# Side-chain preferences of a minibinder against POP5

A tryptophan on a helix is the landmark of the site studied here on ribonuclease P/MRP protein subunit POP5 from *Auxenochlorella protothecoides*. Small side chains lie along the same helix, with a loop and partly charged strands nearby. A helical minibinder of 72 residues is altered against this surface in steps, each made on the current lead, the best design so far. All structures and effects on binding are computed, so they are plausible estimates and not measurements.

Target sequence: MVRFKNRYMVFELEWKHDSGSAGLNELKLLQVFRQAVQDLHGEALLGLVLASLQVKYYNPLQHLCVVRCGRDDHTKVWAALTCLTAIKNEPVAIRLVHLTGDVNACKALMLKTLPEDDGAGPNAKIFAQARLNIEAMEV

Starting binder: MTLKELVEIAKKMVENGPSQEGFDKLVEARWPLFDIKQEIKKAEESGEKEMTELKKAYAEFIKLLKRAFNNQ

At the start, the binder's second helix sets Q20 and F23 against that tryptophan, target W78. Further along, binder R30 forms a salt bridge with target E14, and binder W31, L33 and F34 cover the strands and loop around target T85, P91 and A93. The third helix brings L65, K66, F69 and N70 to the region of target L40 and H41.

## 1. F34Y+F69K

The first step, F34Y+F69K, gives a predicted loss. In the starting binder, F34 rests on target T85 and P91, and F69 on target H41 and A79. The variant cannot be placed reliably. Putting a charge where a ring was packed may be costly, but this step does not separate the two changes.

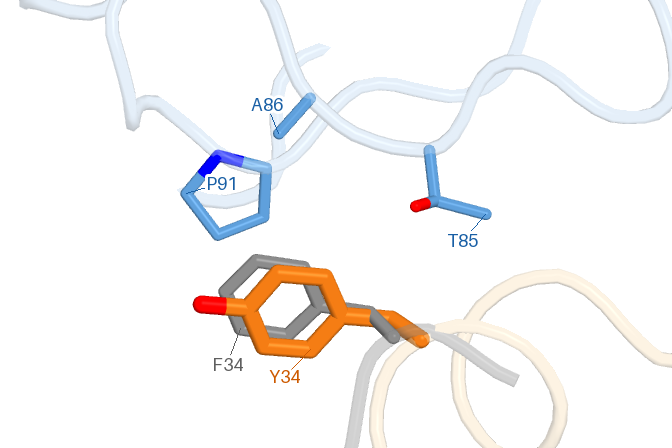
Binder F34Y beside target T85, A86 and P91, with the old side chain in gray, the new one in orange and target residues in blue. The close-ups each come from a single predicted structure, whose polar contacts are dashed; some don't hold up in repeat predictions, and the text doesn't count them.

## 2. N70D

N70D leaves predicted binding about the same and is not kept. On the third helix, N70 hydrogen bonds to both the side chain and backbone of target H41, whereas aspartate only grazes target L45 and K76. Binder Q72 gains a contact with target T75, which may offset the lost bonds.

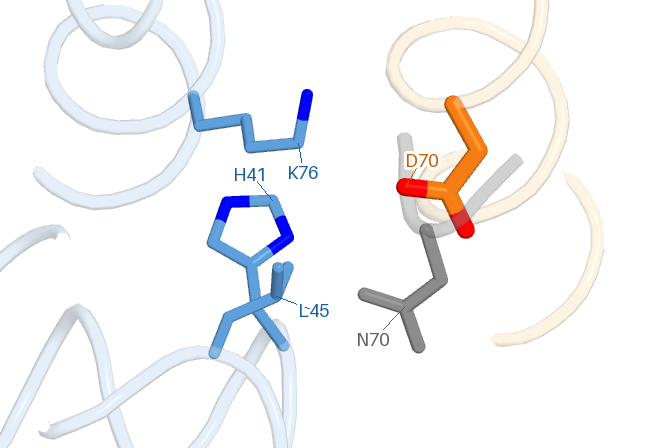
Binder N70D with target H41, L45 and K76.

## 3. F23I

With F23I, the prediction is essentially unchanged, and the starting design remains the current lead. The original ring lies against target W78 and A79. The isoleucine variant has no dependable placement, so it is uncertain whether a branched aliphatic side chain does the same job.

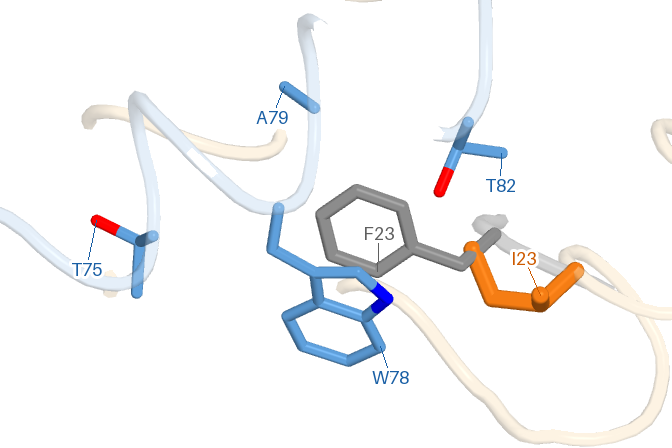
Binder F23I near target T75, W78, A79 and T82.

## 4. Q20P

Q20P brings a predicted gain and enters the current lead. Glutamine touches target W78, while proline makes no lasting contact with the target, so the contacts do not explain the result. Position 20 lies near the beginning of the second helix, where proline is often tolerated and may help fix the backbone in a useful shape.

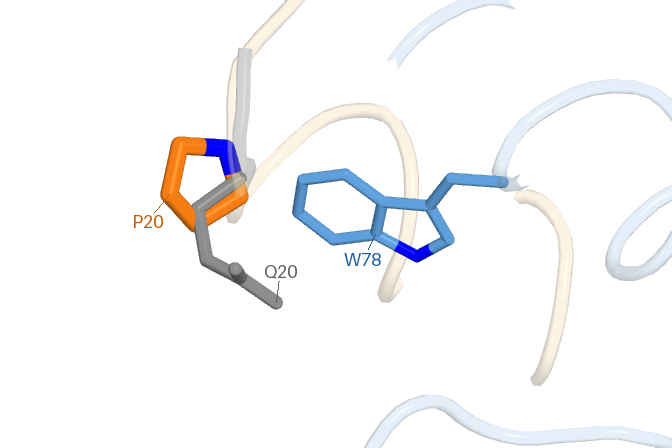
Binder Q20P beside target W78.

## 5. F34Y+F69K

Repeated on the lead carrying P20, F34Y+F69K produces a large predicted loss. Here binder F34 covers target T85, A86 and P91, and binder F69 still meets target H41 and A79. Once more, no trustworthy complex emerges. The pair is disfavored in both backgrounds, although the share due to each change remains open.

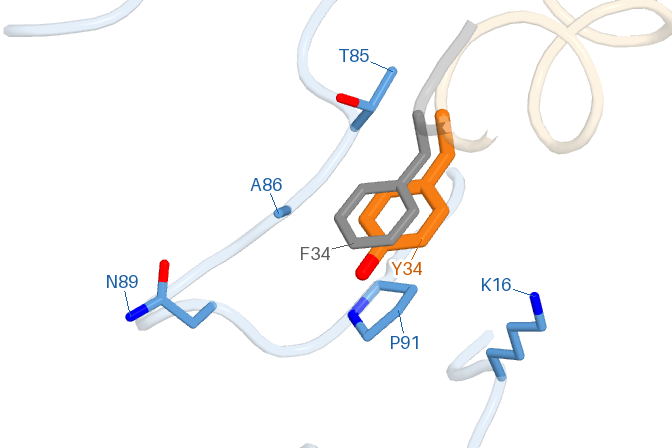
Binder F34Y among target K16, T85, A86, N89 and P91.

## 6. F23L+L26I

A predicted loss follows F23L+L26I. In the current lead, F23 spans target W78, A79 and T82, and L26 also leans on target T82. Both replacements remain hydrophobic, which suggests that shape matters along this target helix. The variant's position is too uncertain to show which replacement fits poorly.

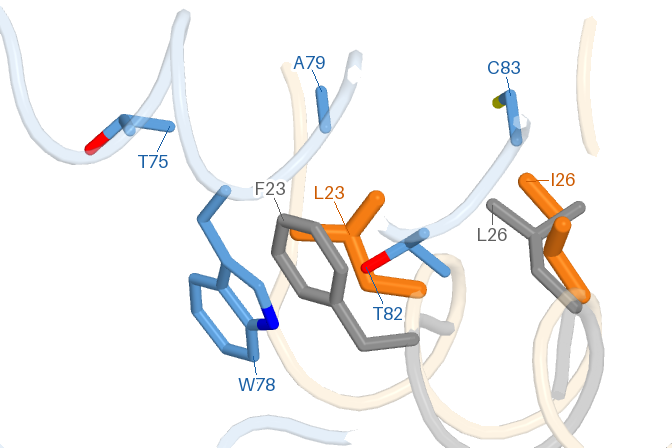
Binder F23L+L26I with target T75, W78, A79, T82 and C83.

## 7. K37N+N70Q

K37N+N70Q results in a predicted loss. Binder K37 hydrogen bonds to target T85, which the shorter asparagine hardly reaches. Binder N70, by now only brushing target H41, L45 and K76, becomes a glutamine without a stable partner. The backbone of binder F69 gains a hydrogen bond to target K76. Reduced reach at position 37 is a possible cause, though it is not tested alone.

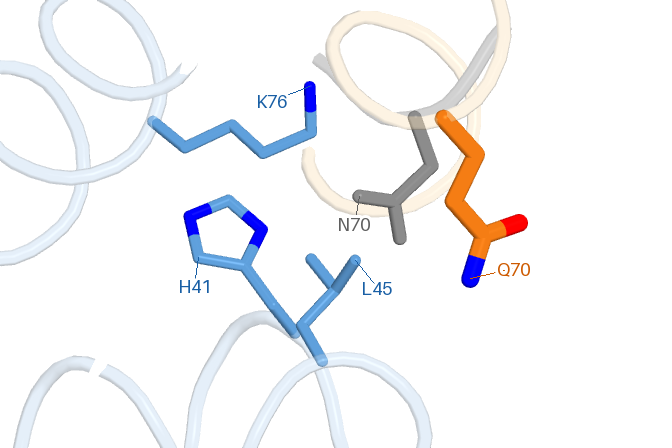
Binder N70Q near target H41, L45 and K76.

## 8. L33Y

The single change L33Y causes a large predicted loss. Leucine on the second helix sits against target T85, and the tyrosine variant cannot be positioned with confidence. Its ring or hydroxyl may be poorly accommodated in these surroundings, but there are no reliable new contacts to confirm this.

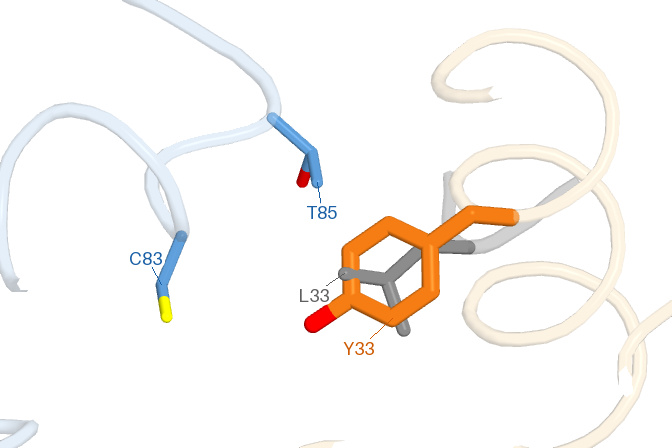
Binder L33Y beside target C83 and T85.

## 9. K66R+N70D

Together, K66R+N70D yield a predicted gain, and both are carried forward. Where lysine simply rests on target L40, arginine hydrogen bonds to the backbone of target D39 and L40 and lies against target L40 and H41. Binder D70 only skims target L45, while binder K37 gains a hydrogen bond to the backbone of target C83.

Arginine's guanidinium group is well suited to backbone carbonyls. Since N70D alone is neutral in step 2, K66R is the likelier contributor, although that comparison uses an earlier lead.

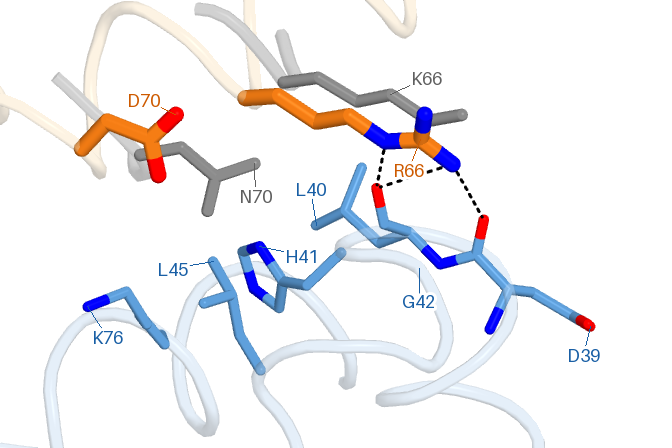
Binder K66R+N70D with target D39, L40, H41, G42, L45 and K76.

## 10. R30F

R30F leads to a large predicted loss. The arginine pairs with target E14 and lies over target A93. Phenylalanine could offer nonpolar packing but cannot form the salt bridge, which is probably the cost. No reliable arrangement is found for the variant.

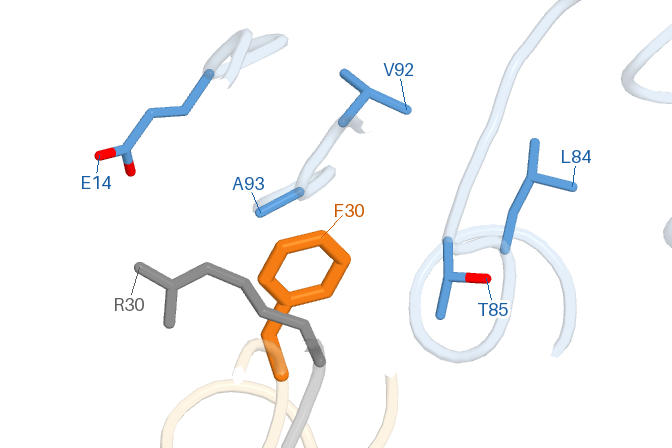
Binder R30F among target E14, L84, T85, V92 and A93.

## 11. F34E

For F34E, the outcome is a large predicted loss. The change removes the ring that covers target T85, A86 and P91, and the binder's placement becomes doubtful. This loop seems to prefer a broad, uncharged face to a carboxylate, which is expensive to take out of water.

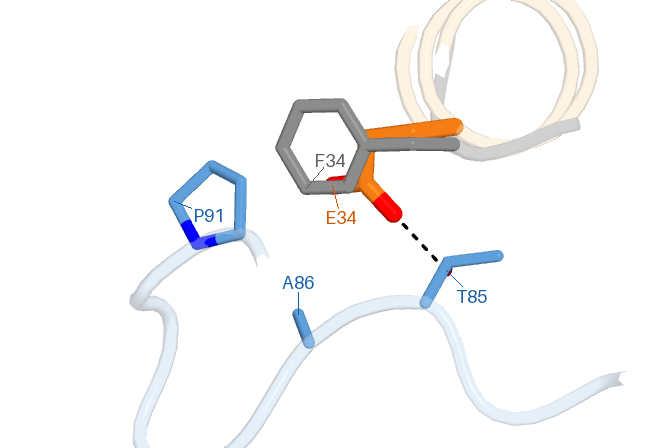
Binder F34E beside target T85, A86 and P91.

## 12. F23S

F23S incurs a large predicted loss. Small, polar serine is unlikely to replace the ring's packing across target W78, A79 and T82, and the complex is not confidently modelled. Set beside the neutral isoleucine of step 3, this suggests that nonpolar bulk matters more here than aromaticity itself.

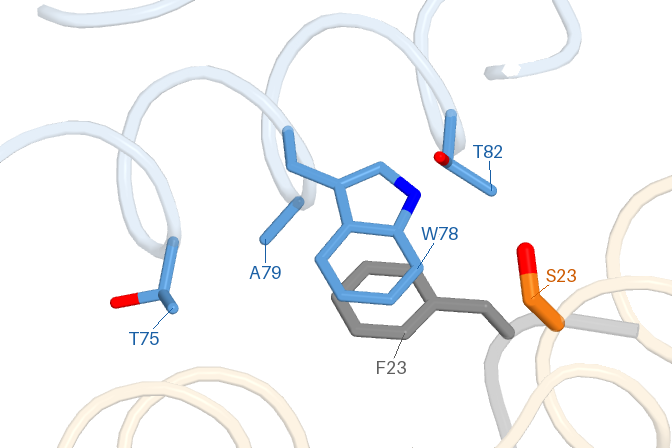
Binder F23S near target T75, W78, A79 and T82.

## 13. W31Q+Q72Y

Combining W31Q+Q72Y gives a large predicted loss. Binder W31 spreads over target K16, P91, V92 and A93, whereas the binder's terminal Q72 scarcely meets target D72 and K76. Removal of the broad indole is the more plausible cause, but the changes are not separated and the new geometry is unresolved.

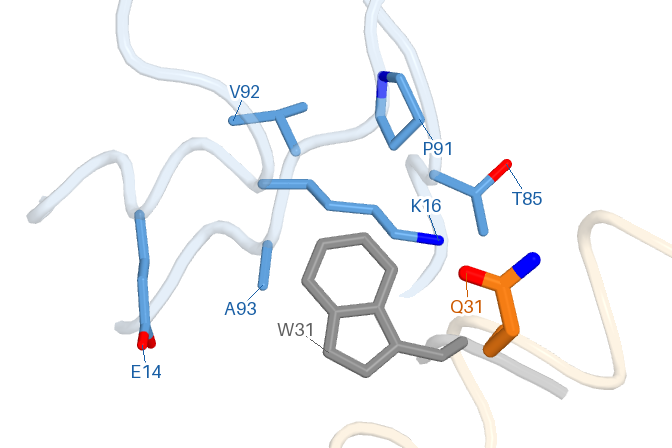
Binder W31Q with target E14, K16, T85, P91, V92 and A93.

## 14. F23Q+R30Q

F23Q+R30Q comes out as a predicted loss. The binder shifts: Q23 hydrogen bonds to target W78 and the backbone of target L96, and rests against target R95 and L96. Binder Q30 keeps the contact with target A93 but trades the salt bridge for a hydrogen bond to the backbone of target T82.

On the third helix, L65 moves from target L40 to C83, and binder R66 loses its bond to target D39. The new polar contacts apparently do not repay the disruption.

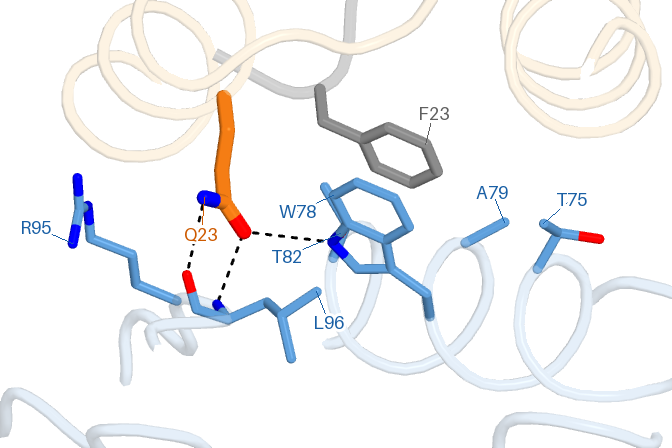
Binder F23Q among target T75, W78, A79, T82, R95 and L96.

## 15. L33I+L65R

The pair L33I+L65R registers a predicted loss. Isoleucine retains the contact with target T85 but gives up target C83, while binder position 65 leaves target L40 for C83. Binder F69 picks up target L40, but binder W31, K37 and R66 lose contacts with target A93, C83 and H41, respectively. The disturbance is widespread and cannot be assigned to either change.

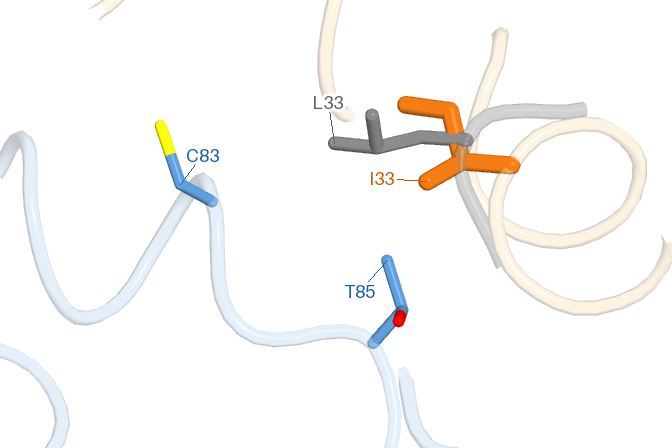
Binder L33I beside target C83 and T85.

## 16. F34Y

On its own, F34Y delivers a predicted gain and joins the current lead. Tyrosine covers target T85, A86 and P91 just as phenylalanine does, so the contacts leave the benefit unexplained. The result points to F69K as the likely liability in steps 1 and 5, with the caution that the background has since changed.

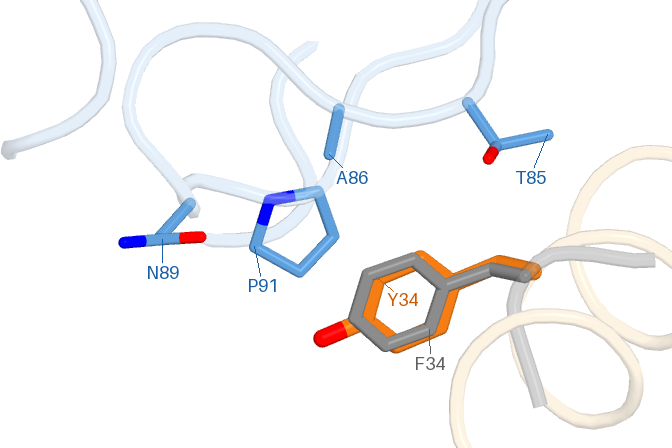
Binder F34Y with target T85, A86, N89 and P91.

## 17. L33M+F61W

L33M+F61W is neutral in the prediction and is not adopted. Methionine keeps the contact with target C83 but loses target T85. On the third helix, F61 has no persistent target contact, whereas tryptophan reaches target C83. The two effects may cancel, or both may be small.

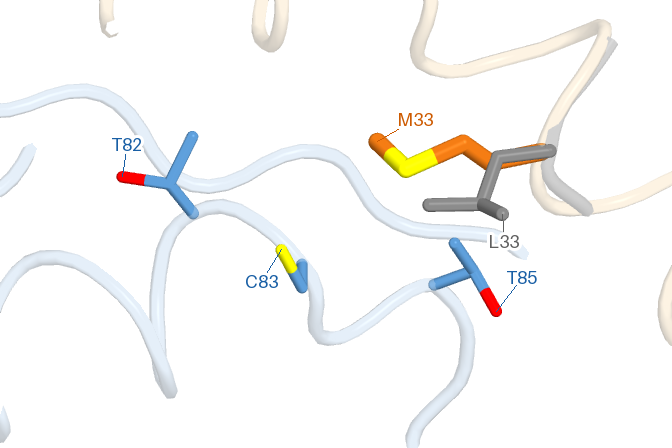
Binder L33M near target T82, C83 and T85.

## 18. F61L

F61L carries a large predicted loss. Neither side chain engages the target steadily, yet binder L33 and K37 lose their contacts with target C83, and binder F69 parts from target K76. A large ring at position 61 may brace the binder's helices from within, which would also fit the tolerance of tryptophan in step 17.

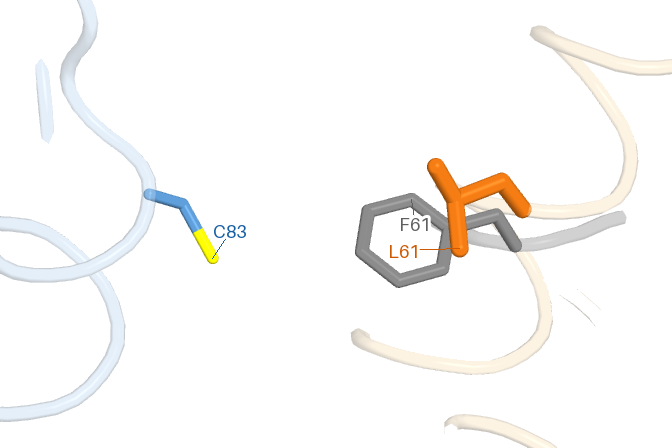
Binder F61L with target C83.

## 19. L33W+K37H

L33W+K37H gives a large predicted gain, and both changes are kept. Tryptophan lies on target C83 and T85, as leucine does. Histidine stays against target T85 and hydrogen bonds to it, replacing lysine's bond to the backbone of target C83. Binder R30 and W31 gain packing against target E14, and W31 also reaches target W15. Meanwhile, binder F23, L26 and I62 lose contact with target A79, T82 and L40, respectively.

The binder appears to settle toward the target's strands, though neither change can be credited alone. Given the loss with tyrosine in step 8, an aromatic ring at position 33 is not sufficient; its shape or its neighbors may decide.

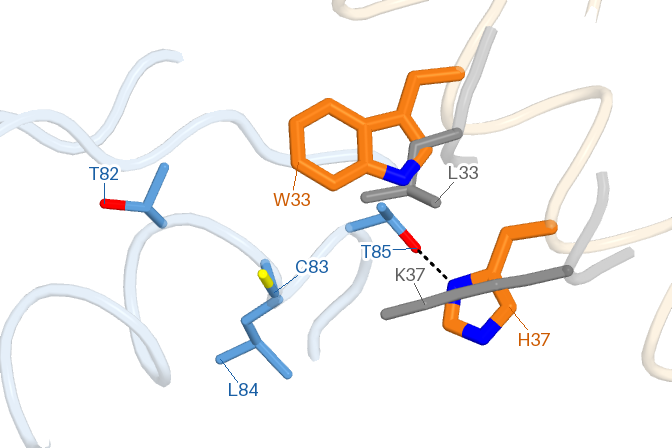
Binder L33W+K37H beside target T82, C83, L84 and T85.

## The resulting design and what the target favors

The best design carries Q20P+L33W+F34Y+K37H+K66R+N70D. It shows a large predicted gain over the start, and its interface is modelled with confidence.

Final binder: MTLKELVEIAKKMVENGPSPEGFDKLVEARWPWYDIHQEIKKAEESGEKEMTELKKAYAEFIKLLRRAFDNQ

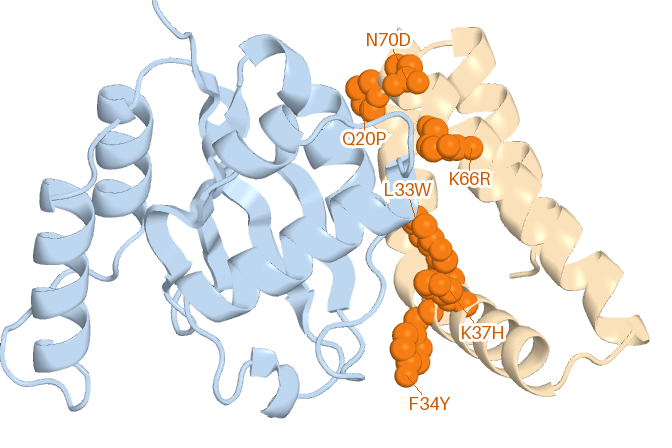
The whole final complex, with the target in pale blue, the binder in pale orange and side chains that differ from the start as orange spheres.

The predictions favor an interface carried mainly by the binder's second helix. They prefer arginine at position 30 for the salt bridge to target E14, despite the like charge of target R95 nearby, and tryptophan at 31 across the strands. Tyrosine at 34 suits the loop at target T85, A86 and P91. Tryptophan at 33 and histidine at 37 are favored as a pair around target C83 and T85, while position 23 calls for nonpolar bulk against target W78.

On the third helix, the predictions support phenylalanine at 69, which ends up over target W78, A79 and T82. They also support arginine at 66 beside target L40, introduced with aspartate at 70, although its backbone hydrogen bonds are absent from the final model. Without steady target contacts, proline at 20 and a large aromatic residue at 61 appear to help indirectly.

The predictions disfavor swapping the packed rings at binder positions 23, 31, 34 and 69 for polar or charged side chains without a ring, most clearly at 23 and 34, where single changes show it. They also argue against removing the charge at 30, and against tyrosine at 33 or leucine at 61.